The target is the bacterial antitoxin ParD.

Target sequence: MQTMNISLPDPLKEFVDGQIAEGRYSSASEYVRELIRADEQRKAQQALESALLEGLSSTETVLSDDDWKAIRAEAMSRLAARRQAS

Starting minibinder sequence: SLSAKKLFFLFLEFKENEEEDERQFDIVRDGVKTEKQAALKLLSMIRKGEVSSEVIIRFKKKVQ

Predicted complex (target, then binder):
């Protein structure tokens, strides 16, 4: 576990203290962790959606049974490698 | 940029791993015959909340 020190303008600190006083979060650290987690999820989802939308502008390509077999084989290989690495 | 085929493929890997159910591959691919259909399917699943936040984050890290 690592720590960090941050300085907040008074209005922002008062807002955070209020969230804790209302019982929404048990500590400032919990609040910050939840904010970071939410921001990380939002950014990841936005990046994936943008990549998918970009792919929709490409030429229509048929996915054959051979394509699906290759995709599944690669997925199972990566899953097996990940389980060995853990 | 990654093709829609590769994105759908990586998603299937994470979905099967998360649920530990190899039948998810067949369920998710049902009715998906093109790269555009695969991209639309994945986008729909993400927007409906059918993909956990942890899977989305891990998937994005793999794409980068």
């Amino acid at each position: 576990m690592q720590t960090m020190n941050i300085s907040l303008p008074d209005p922002l600190k008062e807002f955070v203290d209020g969230q804790i006083a209302e019982g929404r979060y048990s500590s400032a650290s919990e609040y910050v962790r939840e904010l970071i987690r939410a921001d990380e999820q939002r950014k990841a989802q936005q990046a994936l959606e943008s990549a998918l939308l970009e792919g929709l502008s490409s030429t229509e390509t048929v996915l054959s049974d051979d394509d699906w077999k290759a995709i599944r084989a690669e997925a199972m290989s990566r899953l097996a490698a990940r389980r060995q690495a853990s | 940029s990654l093709s829609a085929k590769k994105l759908f493929f990586l998603f299937l890997e994470f979905k099967e791993n998360e649920e530990e159910d190899e039948r998810q591959f067949d369920i998710v691919r049902d009715g998906v015959k093109t790269e555009k259909q695969a991209a639309l399917k994945l986008l729909s699943m993400i927007r409906k909340g059918e993909v956990s936040s942890e899977v989305i984050i891990r998937f994005k890290k793999k794409v980068q």

All structures and effects here are computed rather than measured, and come from comparing predicted interfaces.

## Variant 1: V32F and L42M

V32F with L42M is a poorer predicted binder than the starting design, which stays as the reference, the best design so far. The binder's loop residue V32 rests against target W68, and L42 in helix 3 against target L52. The variant cannot be placed reliably on the target, so its contacts are unknown. Either larger side chain might crowd its site.

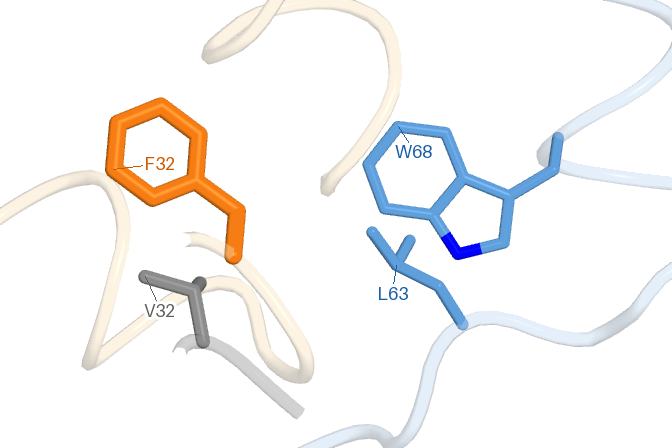
V32F near target L63 and W68, with the old side chain in gray, the new one in orange and target residues in blue. The close-ups each come from a single predicted structure, whose polar contacts are dashed; the text follows the consensus of the predictions, so the two can differ.

## Variant 2: L10I and L43E

Computed binding goes down with L10I and L43E, and neither is kept. Binder L10 only grazes target R78, whereas L43 lies against target E49, L52 and L53. The new complex is too uncertain to read. A carboxylate beside two leucines and another glutamate is the likelier problem, though the pair does not isolate it.

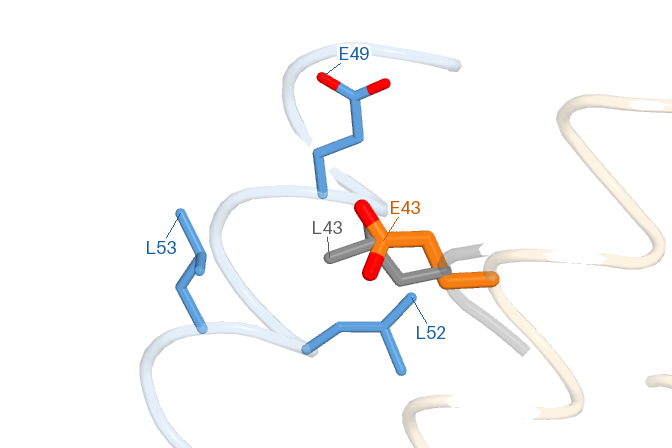
L43E with target E49, L52 and L53.

## Variant 3: I57F

The predicted effect of I57F, in helix 4, is neutral, and the reference stands. Isoleucine touches target E40 and Q41; phenylalanine keeps only E40, and binder K61 loses its salt bridge to that residue. These polar neighbours probably offer a larger hydrophobic group little to bury against.

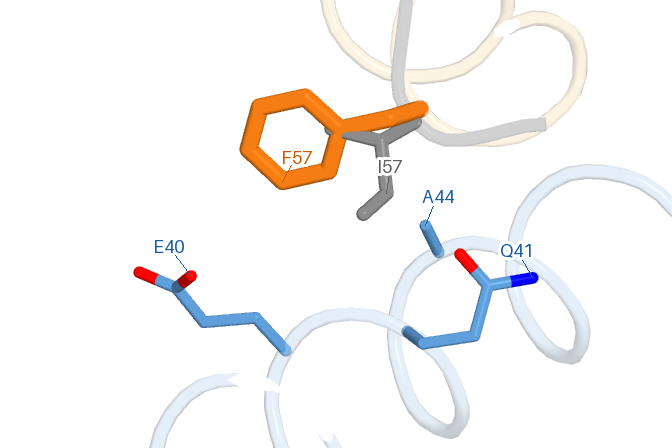
I57F with target E40, Q41 and A44.

## Variant 4: L40Y and V63L

L40Y and V63L leave computed binding about level and are not retained. Tyrosine meets target L56 as leucine does, while the longer side chain at binder position 63 firms up a marginal contact with target L48. Small gains and losses elsewhere may cancel out.

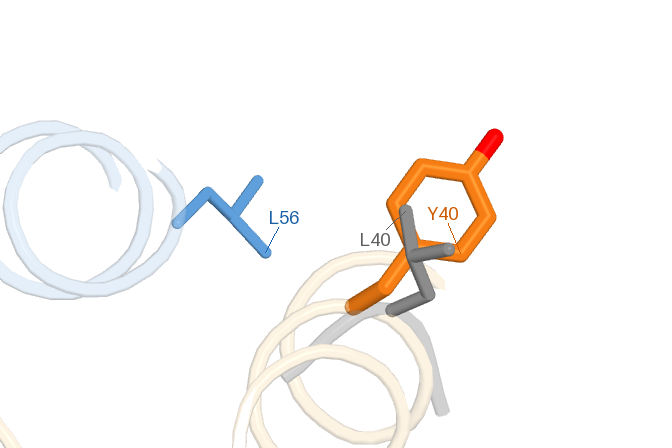
L40Y beside target L56.

## Variant 5: L43S

L43S is expected to hurt, so leucine stays. No dependable arrangement emerges for the complex, but serine is probably too short and polar to replace leucine against target E49, L52 and L53. As a single mutation, it ties the loss directly to binder position 43.

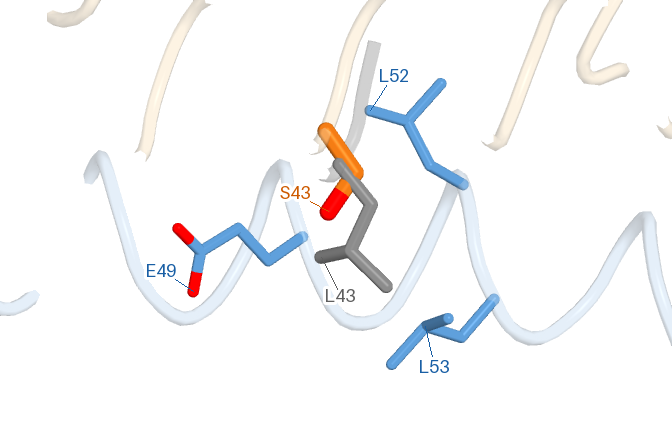
L43S with target E49, L52 and L53.

## Variant 6: A38I and L42F

Together, A38I and L42F have a negative predicted effect and are dropped. In the reference, these helix 3 residues skim target L63 and contact target L52, respectively. The variant's placement is uncertain, so overpacking is only a plausible explanation. Both variants that replace binder L42 fare worse, but each carries a second mutation.

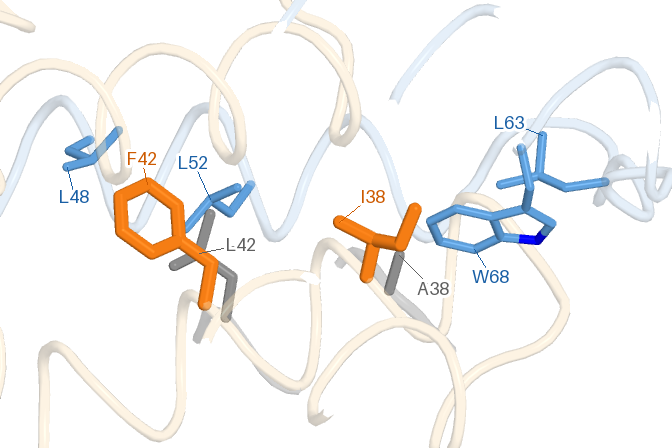
L42F and A38I with target L48, L52, L63 and W68.

## Variant 7: E20Q

E20Q is expected to neither help nor hurt, and is not carried forward. Neither side chain at this helix 2 position makes a lasting contact with the target, which is presumably why removing the charge matters so little.

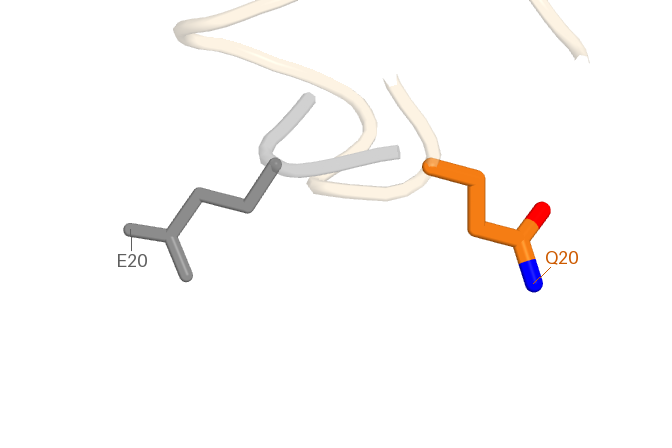
E20Q, with the old binder superimposed on the new pose and no target residue close enough to draw.

## Variant 8: F9I and E18R

Computed binding goes up with F9I and E18R, and this variant becomes the reference. In helix 1, F9 contacts only target I71, whereas I9 also reaches E74, A75 and R78 along the target helix. The smaller, branched side chain may let the helices settle together: binder L12 now meets target A75, and binder E13 meets target L79. Binder L7 also shifts from target A51 and L52 to L48.

Binder position 18 has no stable target contact before or after. The contacts therefore point to F9I, but a contribution from the charge reversal cannot be excluded.

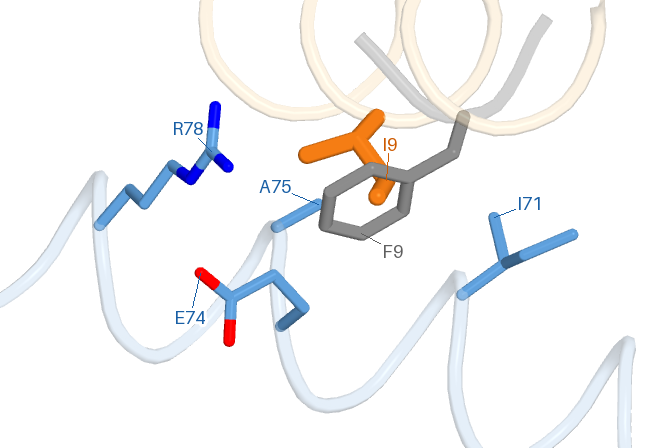
F9I with target I71, E74, A75 and R78.

## Variant 9: N17T and L40R

N17T with L40R has a neutral predicted effect, leaving the reference unchanged. Binder loop position 17 stays out of the interface, and R40 keeps leucine's contact with target L56, probably through its aliphatic stem. Binder K36 gains a salt bridge to target E60 and a hydrogen bond to the target L56 backbone, without evident benefit.

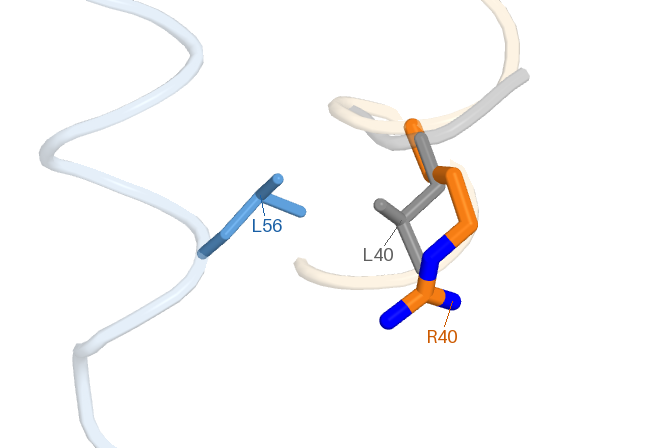
L40R beside target L56.

## Variant 10: D21L

The D21L variant is a better predicted binder and takes over as the reference. The aspartate in helix 2 has no persistent partner, while leucine lies against target A75, M76 and L79. That nonpolar patch suits a leucine far more than a carboxylate, and covering it is the likely source of the gain. Binder R18 and E22 also come against target M76, while binder E13 gives up target L79 and forms a salt bridge with target R78.

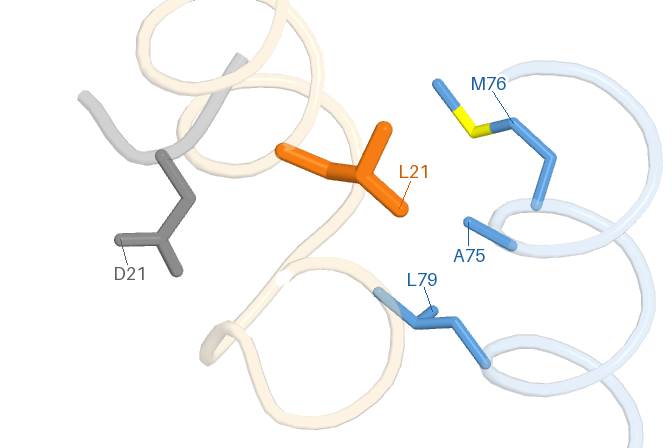
D21L with target A75, M76 and L79, the old binder superimposed on the new pose.

## Variant 11: L21W and T34N

With L21W and T34N, computed binding goes down sharply, and both are discarded. Tryptophan keeps target A75 and M76 but trades L79 for R72. Binder E22 loses target M76, and binder R18 ends up near the like charge of target R72. In the binder loop, N34 still touches target E60 but lacks threonine's hydrogen bond to it. The bulky indole, the lost bond or both could be responsible.

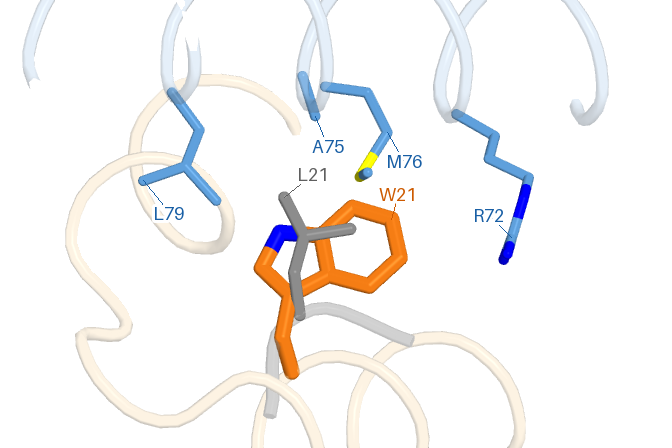
L21W with target R72, A75, M76 and L79.

## Variant 12: A39R

A39R is expected to help and joins the reference. Alanine in helix 3 hardly reaches target L52 and L56. Arginine lies against both and hydrogen-bonds to the backbone of target E54, just past the end of a target helix. Its hydrocarbon stem suits the leucines and its guanidinium suits exposed carbonyls, which apparently outweighs binder E35's lost packing against target T61 and L63.

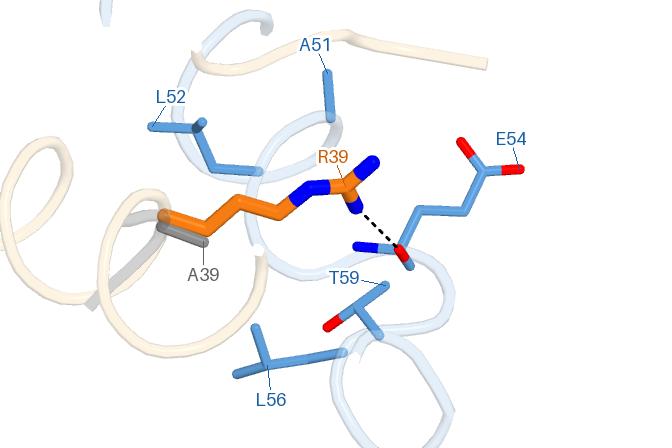
A39R with target A51, L52, E54, L56 and T59.

## Variant 13: L21I and K33F

L21I plus K33F gives a comparable predicted binder, and neither is adopted. Isoleucine loses target A75 but still covers M76 and L79, which may be enough. Binder position 33 hydrogen-bonds to target L63 backbone to backbone, and that bond survives the change of side chain.

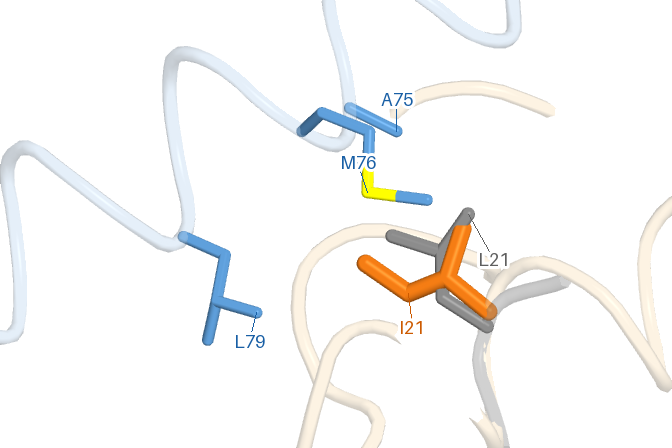
L21I with target A75, M76 and L79.

## Variant 14: L43V

Computed binding holds steady with L43V, and the reference keeps leucine. Valine loses target E49 but retains L52 and L53. Set beside the serine and glutamate variants, this suggests that nonpolar contact with the target's leucines matters more than reach.

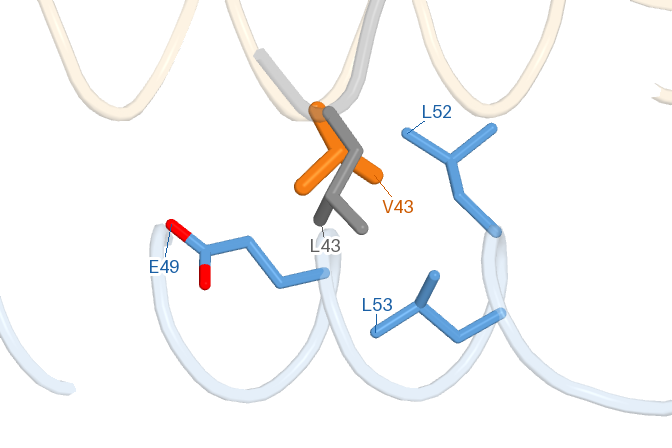
L43V with target E49, L52 and L53.

## Variant 15: F8L and K60A

The predicted effect of F8L with K60A is positive, and both enter the reference. Binder L8 keeps the contact with target W68 and adds I71. In helix 4, K60 touches target A44 and A47, whereas A60 touches A44 and L48; a methyl group may sit more comfortably than a long, charged chain on this nonpolar face. Binder E35 also regains its packing against target T61 and L63, while binder L2 leaves target A51 and L52. Either mutation, or both, could account for the gain.

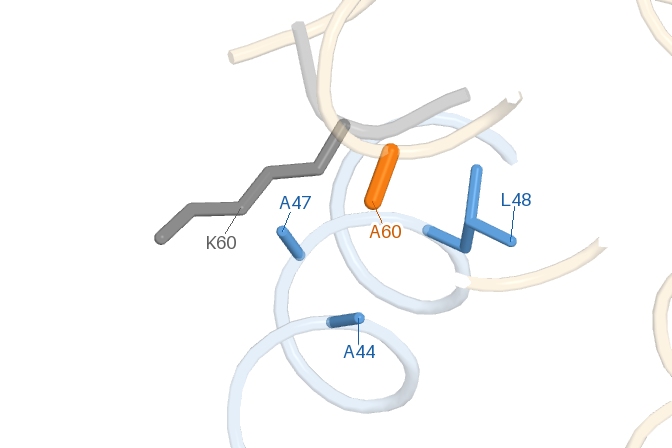
K60A with target A44, A47 and L48.

## Variant 16: R29W

R29W makes no appreciable difference to computed binding and is left out. Both side chains lean on target W68 from helix 2, and binder V32 recovers a backbone hydrogen bond to that tryptophan. Arginine seems to cover the ring about as well as a second indole does.

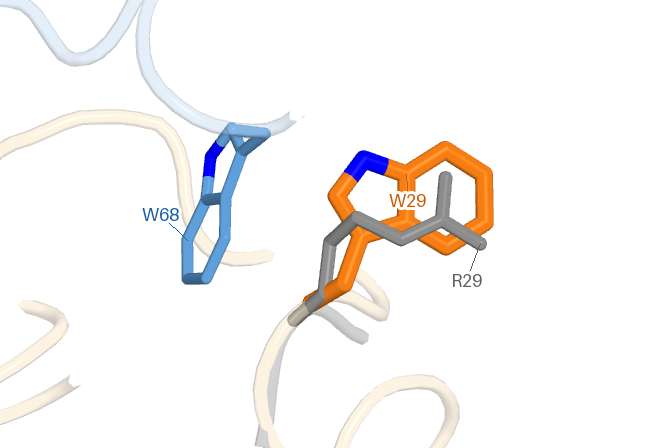
R29W beside target W68.

## Variant 17: E13Q and A60L

Combining E13Q and A60L gives a poorer predicted binder, so the reference stands. Binder E13 forms salt bridges with target R78 and R82; glutamine hydrogen-bonds to those residues but cannot pair with their charges. Binder L60 touches target A44 and A47, as lysine did, and both it and binder I56 lose target L48. Lost charge pairing and a displaced helix 4 are both plausible causes.

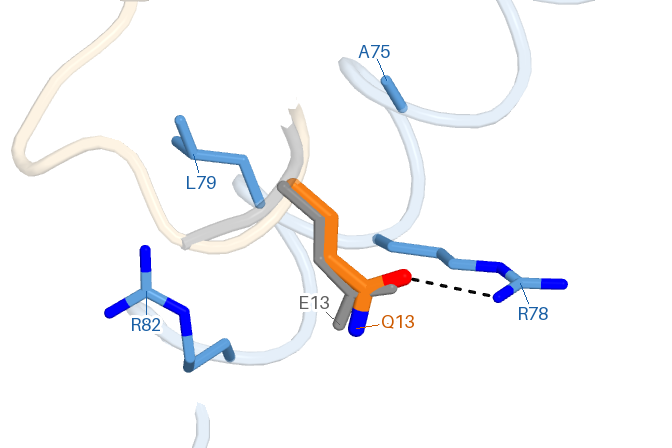
E13Q with target A75, R78, L79 and R82.

## Variant 18: E35M

For E35M the predicted effect is neutral, and glutamate is retained. Methionine preserves the main-chain hydrogen bond with target T61 and the contacts with target T61 and L63, so charge appears unimportant here. Binder T34 and K36 gain hydrogen bonds to the target loop, but these do not translate into an improvement.

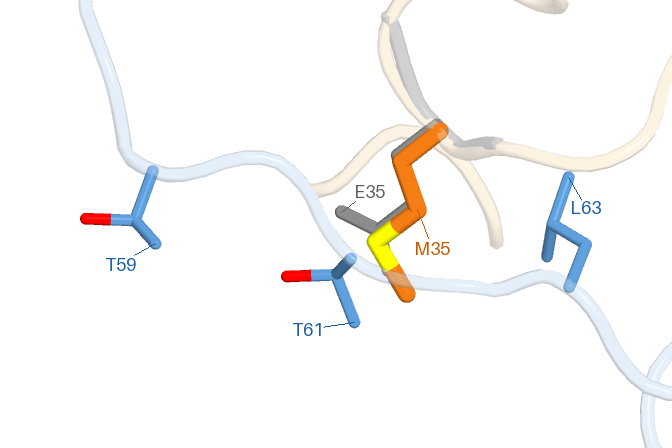
E35M with target T59, T61 and L63.

## The final design

The best design is variant 15, which carries F8L, F9I, E18R, D21L, A39R and K60A. It is a far better predicted binder than the start, and its interface is modelled with confidence.

Final sequence: SLSAKKLLILFLEFKENREELERQFDIVRDGVKTEKQARLKLLSMIRKGEVSSEVIIRFAKKVQ

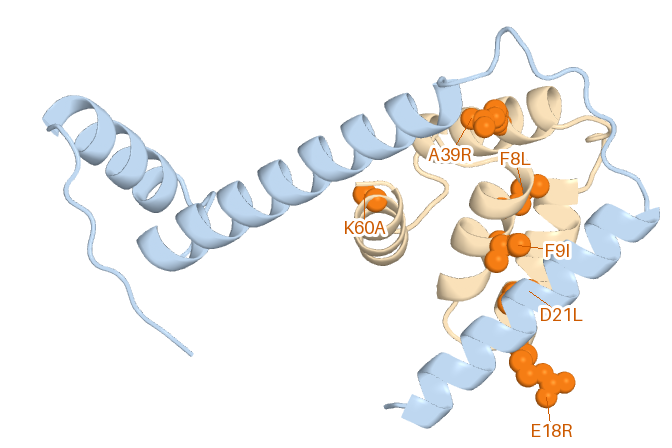
The whole final complex, with the target in pale blue, the binder in pale orange and side chains that differ from the start as orange spheres.

## What ParD wants from a binder

The predictions favor moderately sized aliphatic side chains against the target's nonpolar helical faces. The clearest cases are binder position 21, on target A75, M76 and L79, and position 43, on target L52 and L53. Leucine suits both, and isoleucine at 21 or valine at 43 appears adequate. Binder L8, I9, F25 and V32 cover the surface around target W68 and I71, while A60 fits against target A44 and L48, although support for L8, I9 and A60 comes only from paired mutations.

Polar groups are favored where they have a partner: binder R39 at the target backbone around E54, and probably an acid at binder position 13 facing target R78 and R82. Binder positions 33 and 35 hold the target loop through main-chain bonds and, like 29, 40 and 57, tolerate the replacements tried.

The predictions argue against a small polar or acidic residue at binder position 43, and against aspartate at 21. With less certainty, since these mutations came in pairs, they also disfavor tryptophan at 21, asparagine at 34, replacing L42, and extra bulk at 32, 38 or 60.